The target is a 2Fe-2S ferredoxin-type domain-containing protein from Actinomycetes.

Target sequence: MPRFRLRRPEPAPAASSEGRFEVELRRSGRTVAVPPGVTVLDAIRARGVEIESMCRSGICGSCQTRVLAGRVEHRDGFLTEEERERFMTPCVSRAPAGERIVLDL

Starting nanobody, numbered sequentially along its chain: QVQLVESGGGLVQAGGSLRLSCAASGFTFRIPNMHWYRQAPGKEREWVAAIHAKTGDTHYADSVKGRFTISRDNAKNTVYLQMNSLKPEDTAVYYCNVLALDDDDRPYHYWGQGTQVTVSA

Backbone model:
Amino acid sequence: MPRFRLRRPEPAPAASSEGRFEVELRRSGRTVAVPPGVTVLDAIRARGVEIESMCRSGICGSCQTRVLAGRVEHRDGFLTEEERERFMTPCVSRAPAGERIVLDL
Amino acid sequence: QVQLVESGGGLVQAGGSLRLSCAASGFTFRIPNMHWYRQAPGKEREWVAAIHAKTGDTHYADSVKGRFTISRDNAKNTVYLQMNSLKPEDTAVYYCNVLALDDDDRPYHYWGQGTQVTVSA
């Protein structure tokens, strides 16, 4: 992401805002590691699980996926706060480092 | 059973307009998120526009922003795509898509049969 703060130095490090976490795919019976710099969507697709997603920017909701457990860091521009209690958009949203989330996939 | 029927496609000259409709049936309790996709010959399917079921918020692919408008008539369970300033590159089969939840809150995509839009130079 580009930086837009022109008049002051970069804030204290956000360099570890993305960490490695795990995603359990409950119906597929697989667990997938999601390293920094890799989207949940791409990690899941690399294991052969298909999710509909065409915009990949979090604005269309096409990749909306049910979350069964774990904490999600939501980065989409589509879901309501109520929907975020049970759903996520794997194309942009993540989990905290060391977290394990469970998706109904 | 969810059914989606698109209509309104046709042949139009560049610069012209068309209005697509998608009539949805088989939903019992929740109006789903609705989308338009398109597919040109030999190309992959492309997302065009979305409207959120609850909020009515609209979203567009960059290629159509400012030219296309998605809207919905909840009383008729119908979504529309108003397409203005059409270009030959808009030529495609346009598909209505519904993202609906089943009884277990699992999201499923449902597709219509498509309607052809052809834009001549």

Every structure here, and every gain, loss or unchanged outcome, is computed rather than measured.

The starting nanobody is the first reference. What do the replacements N33S in CDR1 and D57L in CDR2 do to it?

Result: They are predicted to improve binding, and the mutant becomes the reference. S33 rests against target F78, as the asparagine does. D57 has no steady partner, whereas L57 also reaches F78, and binder H59 gains a hydrogen bond to the backbone of target G77. Covering an aromatic ring with leucine plausibly helps, though neither replacement is tested alone.

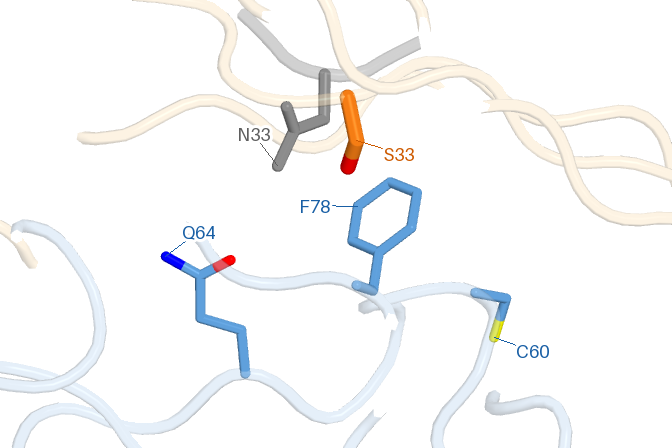
N33S is shown with the old side chain in gray, the new one in orange, and target C60, Q64 and F78 in blue. Throughout, dashed lines are the polar contacts of just the one model drawn; the text counts only contacts that most of the models share.

How does a CDR3 mutant with L99Q, D104G and D105P fare?

Result: It comes out far behind in the prediction. Binder position 99 loosens its hold on target Q64, and position 105 gives up a salt bridge to target R86 and packing on F87. P105 instead meets target R27 and D104 and takes over the hydrogen bonding to R66 from its neighbor, apparently too little compensation.

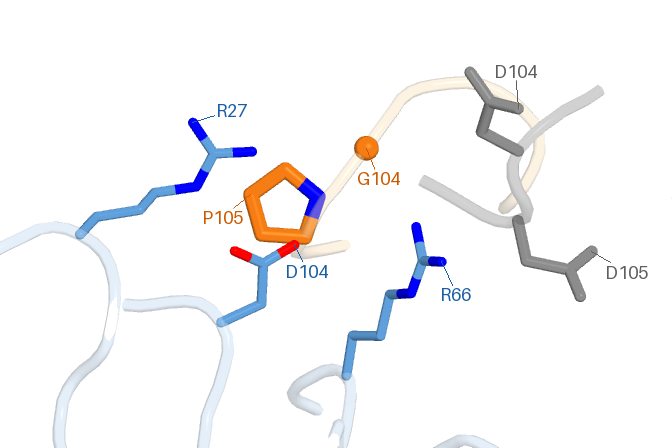
D105P and D104G are shown with target R27, R66 and D104.

What follows from H35L, H52V and R106D?

Result: Computed binding goes down sharply, and the mutant cannot be placed reliably on the target. In the reference, H35 touches target C60, H52 hydrogen-bonds to target E83, and R106 pairs with target D104. Valine cannot make that hydrogen bond, and aspartate would face a like charge, so either could contribute.

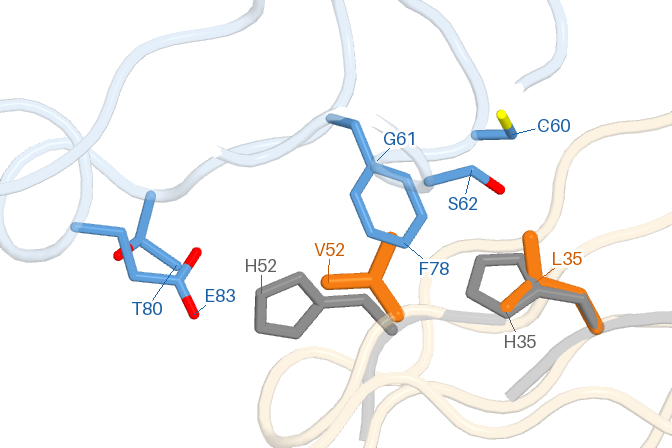
H52V and H35L appear with target C60, F78 and E83.

Do S33R and L101F help or hurt?

Result: Together they are predicted to impair binding greatly. R33 adds a salt bridge to target E83 and a hydrogen bond to Q64, while F101 keeps the contact with target F87. However, binder Y37 loses its hydrogen bond to target S62, and binder L99 leaves Q64. The larger side chains may disturb the surrounding fit.

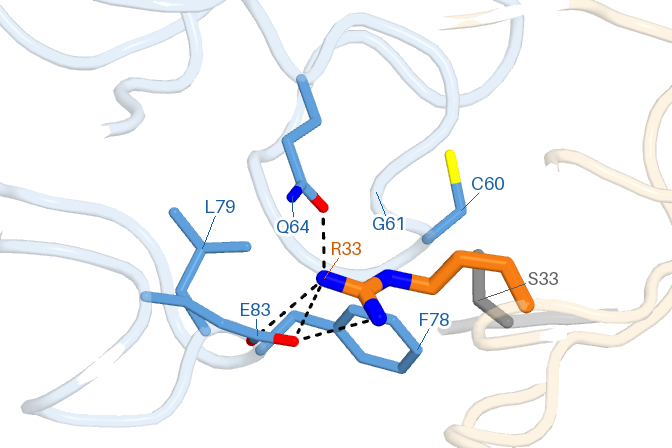
S33R is drawn with target Q64, F78 and E83.

What happens with two tyrosines, A50Y and P107Y?

Result: The mutant is a much poorer predicted binder, with no dependable model of the complex. Binder A50 sits against target C60 and F78, where a tyrosine ring probably lacks room. P107 only grazes target Q64 and T65, but its replacement may also matter.

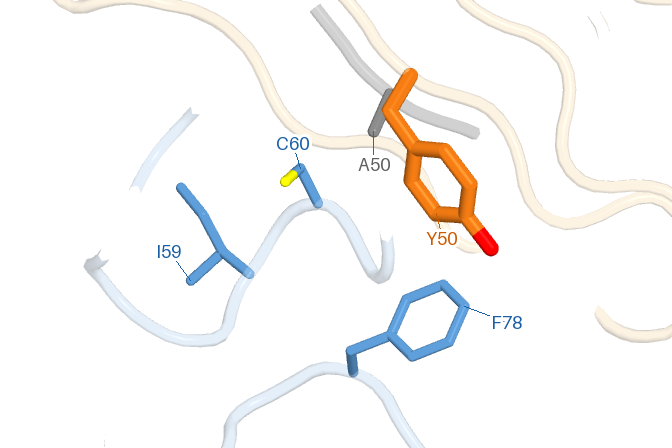
A50Y is shown with target I59, C60 and F78.

Where do P32L and K54R leave the design?

Result: It comes out ahead in the prediction, and both replacements are kept. Their own contacts do not explain why: position 32 still only brushes target Q64 and E83, and position 54 still pairs with target E82. Elsewhere, binder P107 settles onto target Q64 and F87 as binder D105 leaves F87, suggesting an indirect effect.

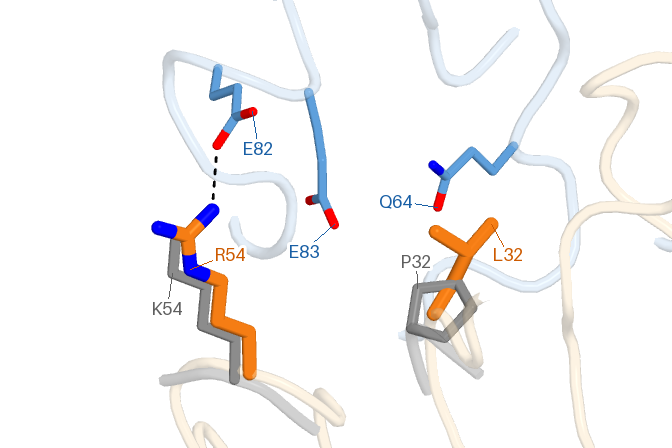
K54R and P32L appear with target Q64, E82 and E83.

How does the combination of L32W, S33K and D105T compare?

Result: Computed binding falls steeply. Like arginine before it, K33 bonds to target Q64 and E83, yet the mutant suffers. W32 hardly reaches the target, and T105 forfeits the salt bridge to target R86. That loss, or crowding at position 33, could be responsible.

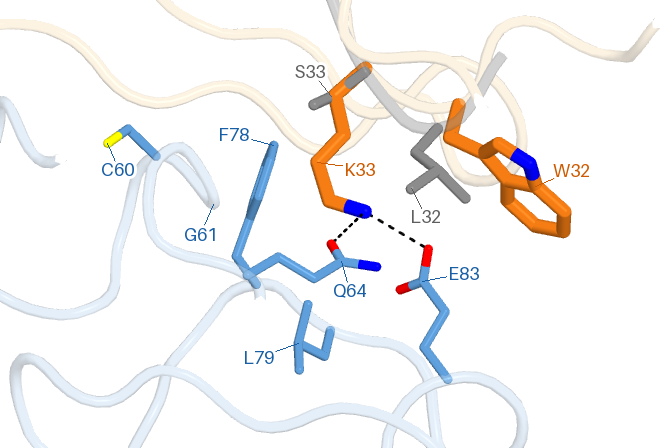
S33K and L32W are drawn with target G61, Q64, F78 and E83.

What is the effect of P107S with H109Y?

Result: This mutant trails far behind in the prediction. Y109 reproduces the histidine's contacts with target E52 and S62, but S107 loses the proline's packing on target Q64 and F87, and binder A50 loses target F78. Proline may supply both a nonpolar surface and a useful stiffness in CDR3.

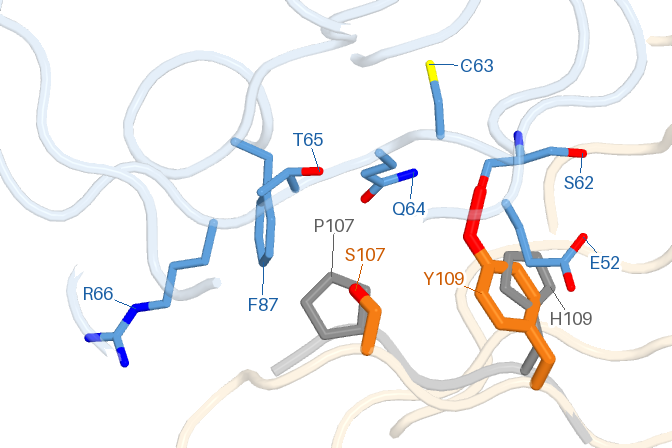
H109Y and P107S are shown with target E52, S62, Q64 and F87.

And if H109Y is paired with H35N?

Result: Computed binding again drops a long way. Y109 keeps the same partners and position 35 stays in light contact, but binder Y37 loses its bond to target S62 and binder P107 slips from target Q64. The tyrosine common to both mutants is suspect, although it is never tested alone.

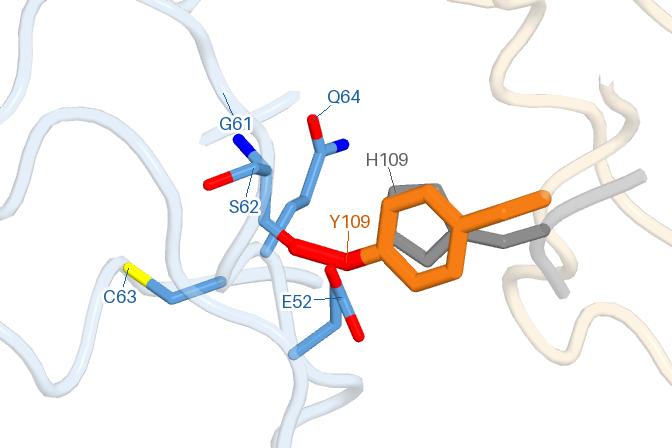
H109Y appears with target E52, S62 and Q64.

What do A50G, L101R and P107R do together?

Result: They are predicted to impair binding severely, leaving no trustworthy placement. Glycine removes the methyl group lying on target C60 and F78. The arginines put long, charged chains where two nonpolar residues cover target F87, probably a poor match for that patch.

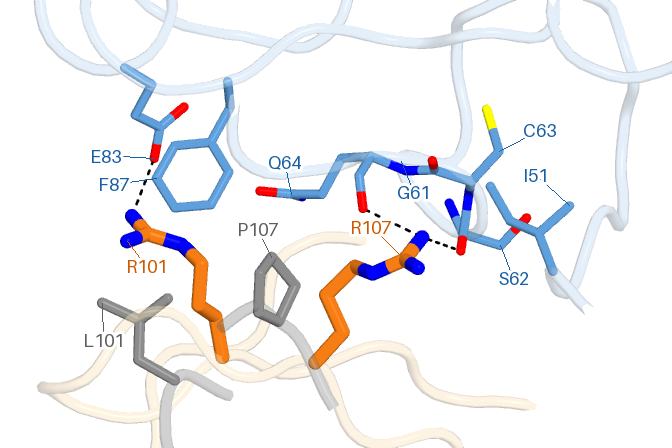
P107R and L101R are drawn with target Q64, E83 and F87.

How does the reference respond to L32R and L101P?

Result: The mutant is a far poorer predicted binder, and its position on the target is uncertain. Proline at 101 removes the leucine that covers target F87 and may bend CDR3. Binder L32 makes little contact, so the arginine's role is unclear.

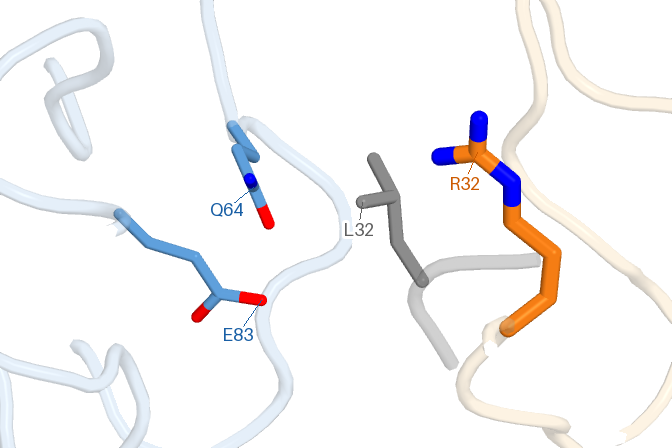
L32R is shown with target Q64 and E83.

What comes of H52I, H59R and D104Q?

Result: Computed binding goes down heavily, and no reliable complex emerges. Both binder histidines lie against target F78 in the reference, with H52 hydrogen-bonding to target E83 and H59 to the backbone of target G77. Replacing both probably disrupts this arrangement. Binder position 104 bonds through its backbone, which glutamine could in principle preserve.

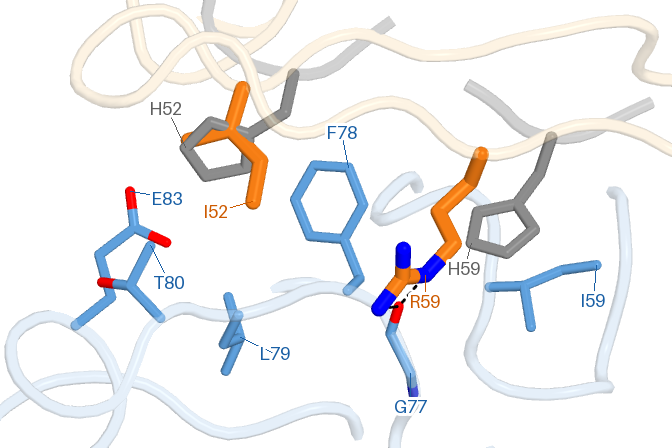
H52I and H59R appear with target I59, G77, F78 and E83.

How do the CDR3 replacements D103E, D104Y and Y108R perform?

Result: The mutant is a better predicted binder and becomes the reference. Positions 103 and 108 have no steady target contact before or after, and Y104 retains the backbone hydrogen bond to target R66. Binder R30 gains a salt bridge to target E82 and binder D105 now leans on R66, though binder R106 also nears that like charge. The benefit seems indirect and cannot be assigned to one replacement.

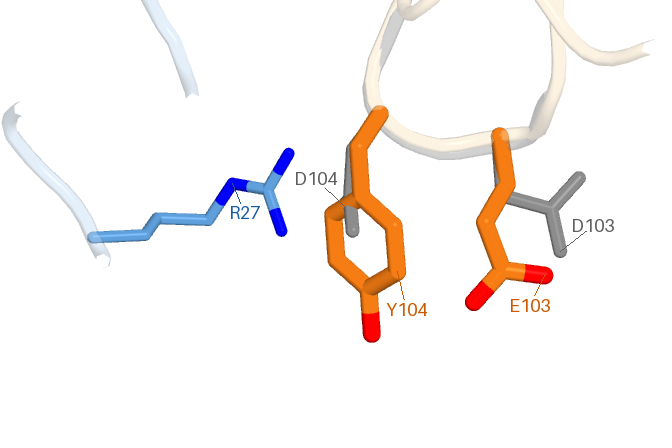
D104Y and D103E are drawn with target R27.

What changes with R30K and H52Q?

Result: Computed binding goes down. Q52 preserves the contact with target F78 and the hydrogen bond to E83, but K30 loses the arginine's salt bridges to target E82 and E83. Arginine's broad charged group may span these neighboring helix residues better than lysine can.

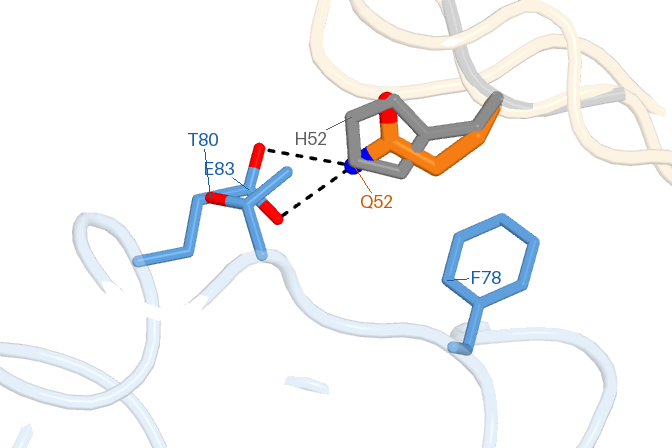
H52Q is shown with target F78, T80 and E83.

Where does a mutant with A50D and Y104F stand?

Result: It comes out behind in the prediction. F104 keeps the backbone bond to target R66. D50 still touches target C60 and F78, but binder L57 loses F78. The likelier cost is placing a carboxylate against this largely nonpolar surface.

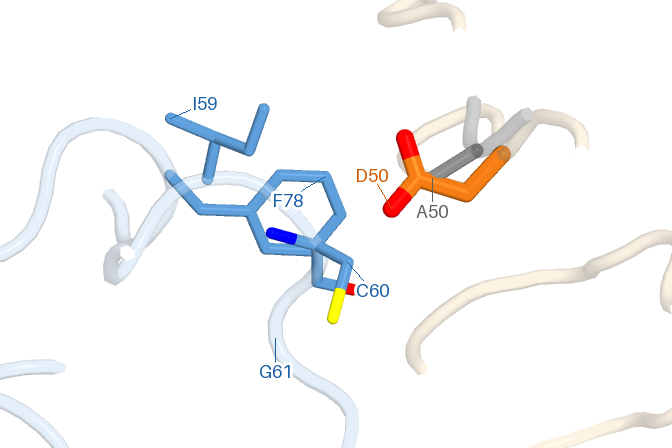
A50D appears with target I59, C60 and F78.

What about L32N, A50Y and D105W?

Result: They are predicted to impair binding greatly. As with the earlier A50Y mutant, the complex cannot be modelled with confidence, consistent with limited room beside target C60 and F78. Tryptophan at 105 also removes the charge that pairs with target R86.

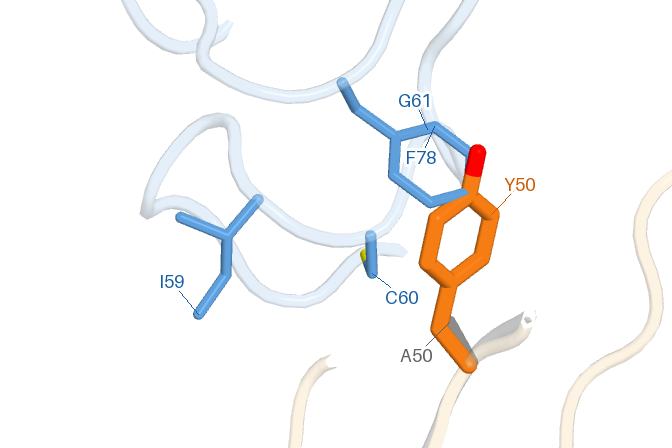
A50Y is drawn with target C60, G61 and F78.

How do R106K and P107S compare with the reference?

Result: The mutant falls far behind in the prediction. K106 trades the salt bridge with target D104 for a hydrogen bond to its backbone. S107 bonds to the backbone of target Q64 but again gives up the packing on Q64 and F87. Binder Y104 also loses its bond to target R66, and a new salt bridge from binder D105 to R66 evidently does not offset these losses.

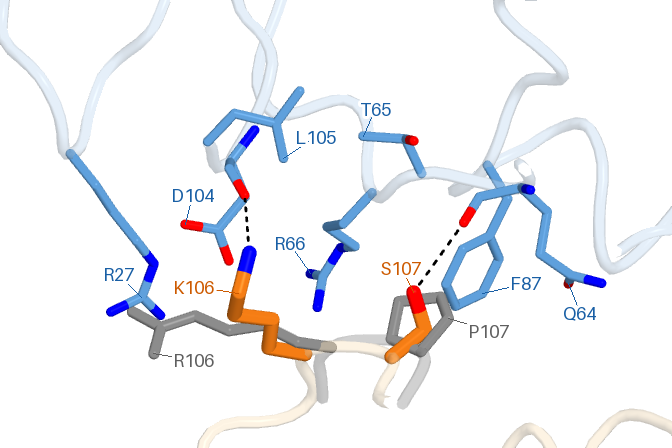
R106K and P107S are shown with target R27, Q64, F87 and D104.

What is the outcome of H52N with Y104K?

Result: The mutant is a much poorer predicted binder, which the contacts explain only weakly. N52 keeps target F78 and E83 as partners and adds a hydrogen bond to the F78 backbone, while binder L57 loses F78. K104 retains its backbone bond but may bring unfavorable positive charge near target R66.

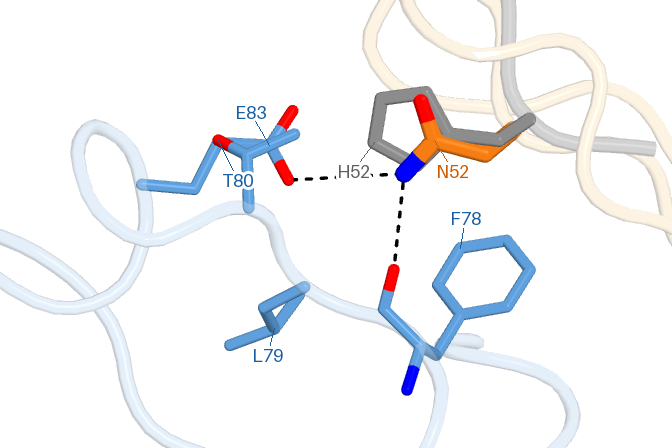
H52N appears with target F78, T80 and E83.

The best design carries P32L, N33S, K54R, D57L, D103E, D104Y and Y108R, and comes out far ahead of the start in the prediction.

Final sequence: QVQLVESGGGLVQAGGSLRLSCAASGFTFRILSMHWYRQAPGKEREWVAAIHARTGLTHYADSVKGRFTISRDNAKNTVYLQMNSLKPEDTAVYYCNVLALDEYDRPRHYWGQGTQVTVSA

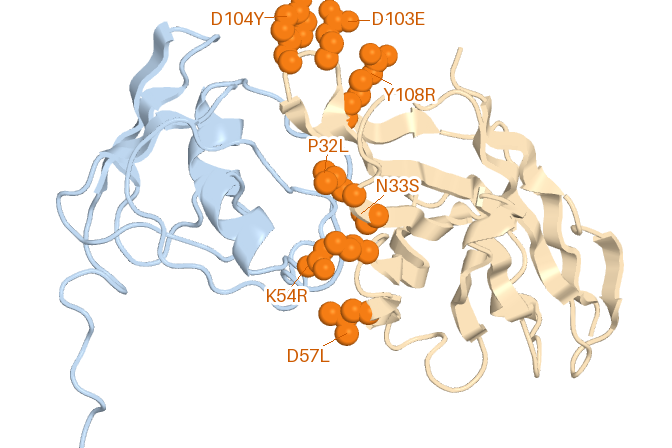
The final complex has the target in pale blue, the binder in pale orange, and side chains that differ from the start as orange spheres.

The predictions favor a binder that surrounds target F78 and nearby I59 and C60, using small residues at 33 and 50, tryptophan at 47, leucine at 57 and histidines at 52 and 59. They also favor nonpolar cover for target F87 from binder L101 and P107, with H109 against target E52 and S62. The preferred charge pairs are binder R30 with target E82 and E83, binder D105 with target R86, and binder R106 with target D104. Binder position 104 holds target R66 through its backbone.

Because every mutant combines replacements, advice on single positions is inferred. The predictions argue against bulk or charge at 50, long cationic chains at 33, replacing L101, P107 or the interface histidines, and giving up established packing or salt bridges for extra hydrogen bonds.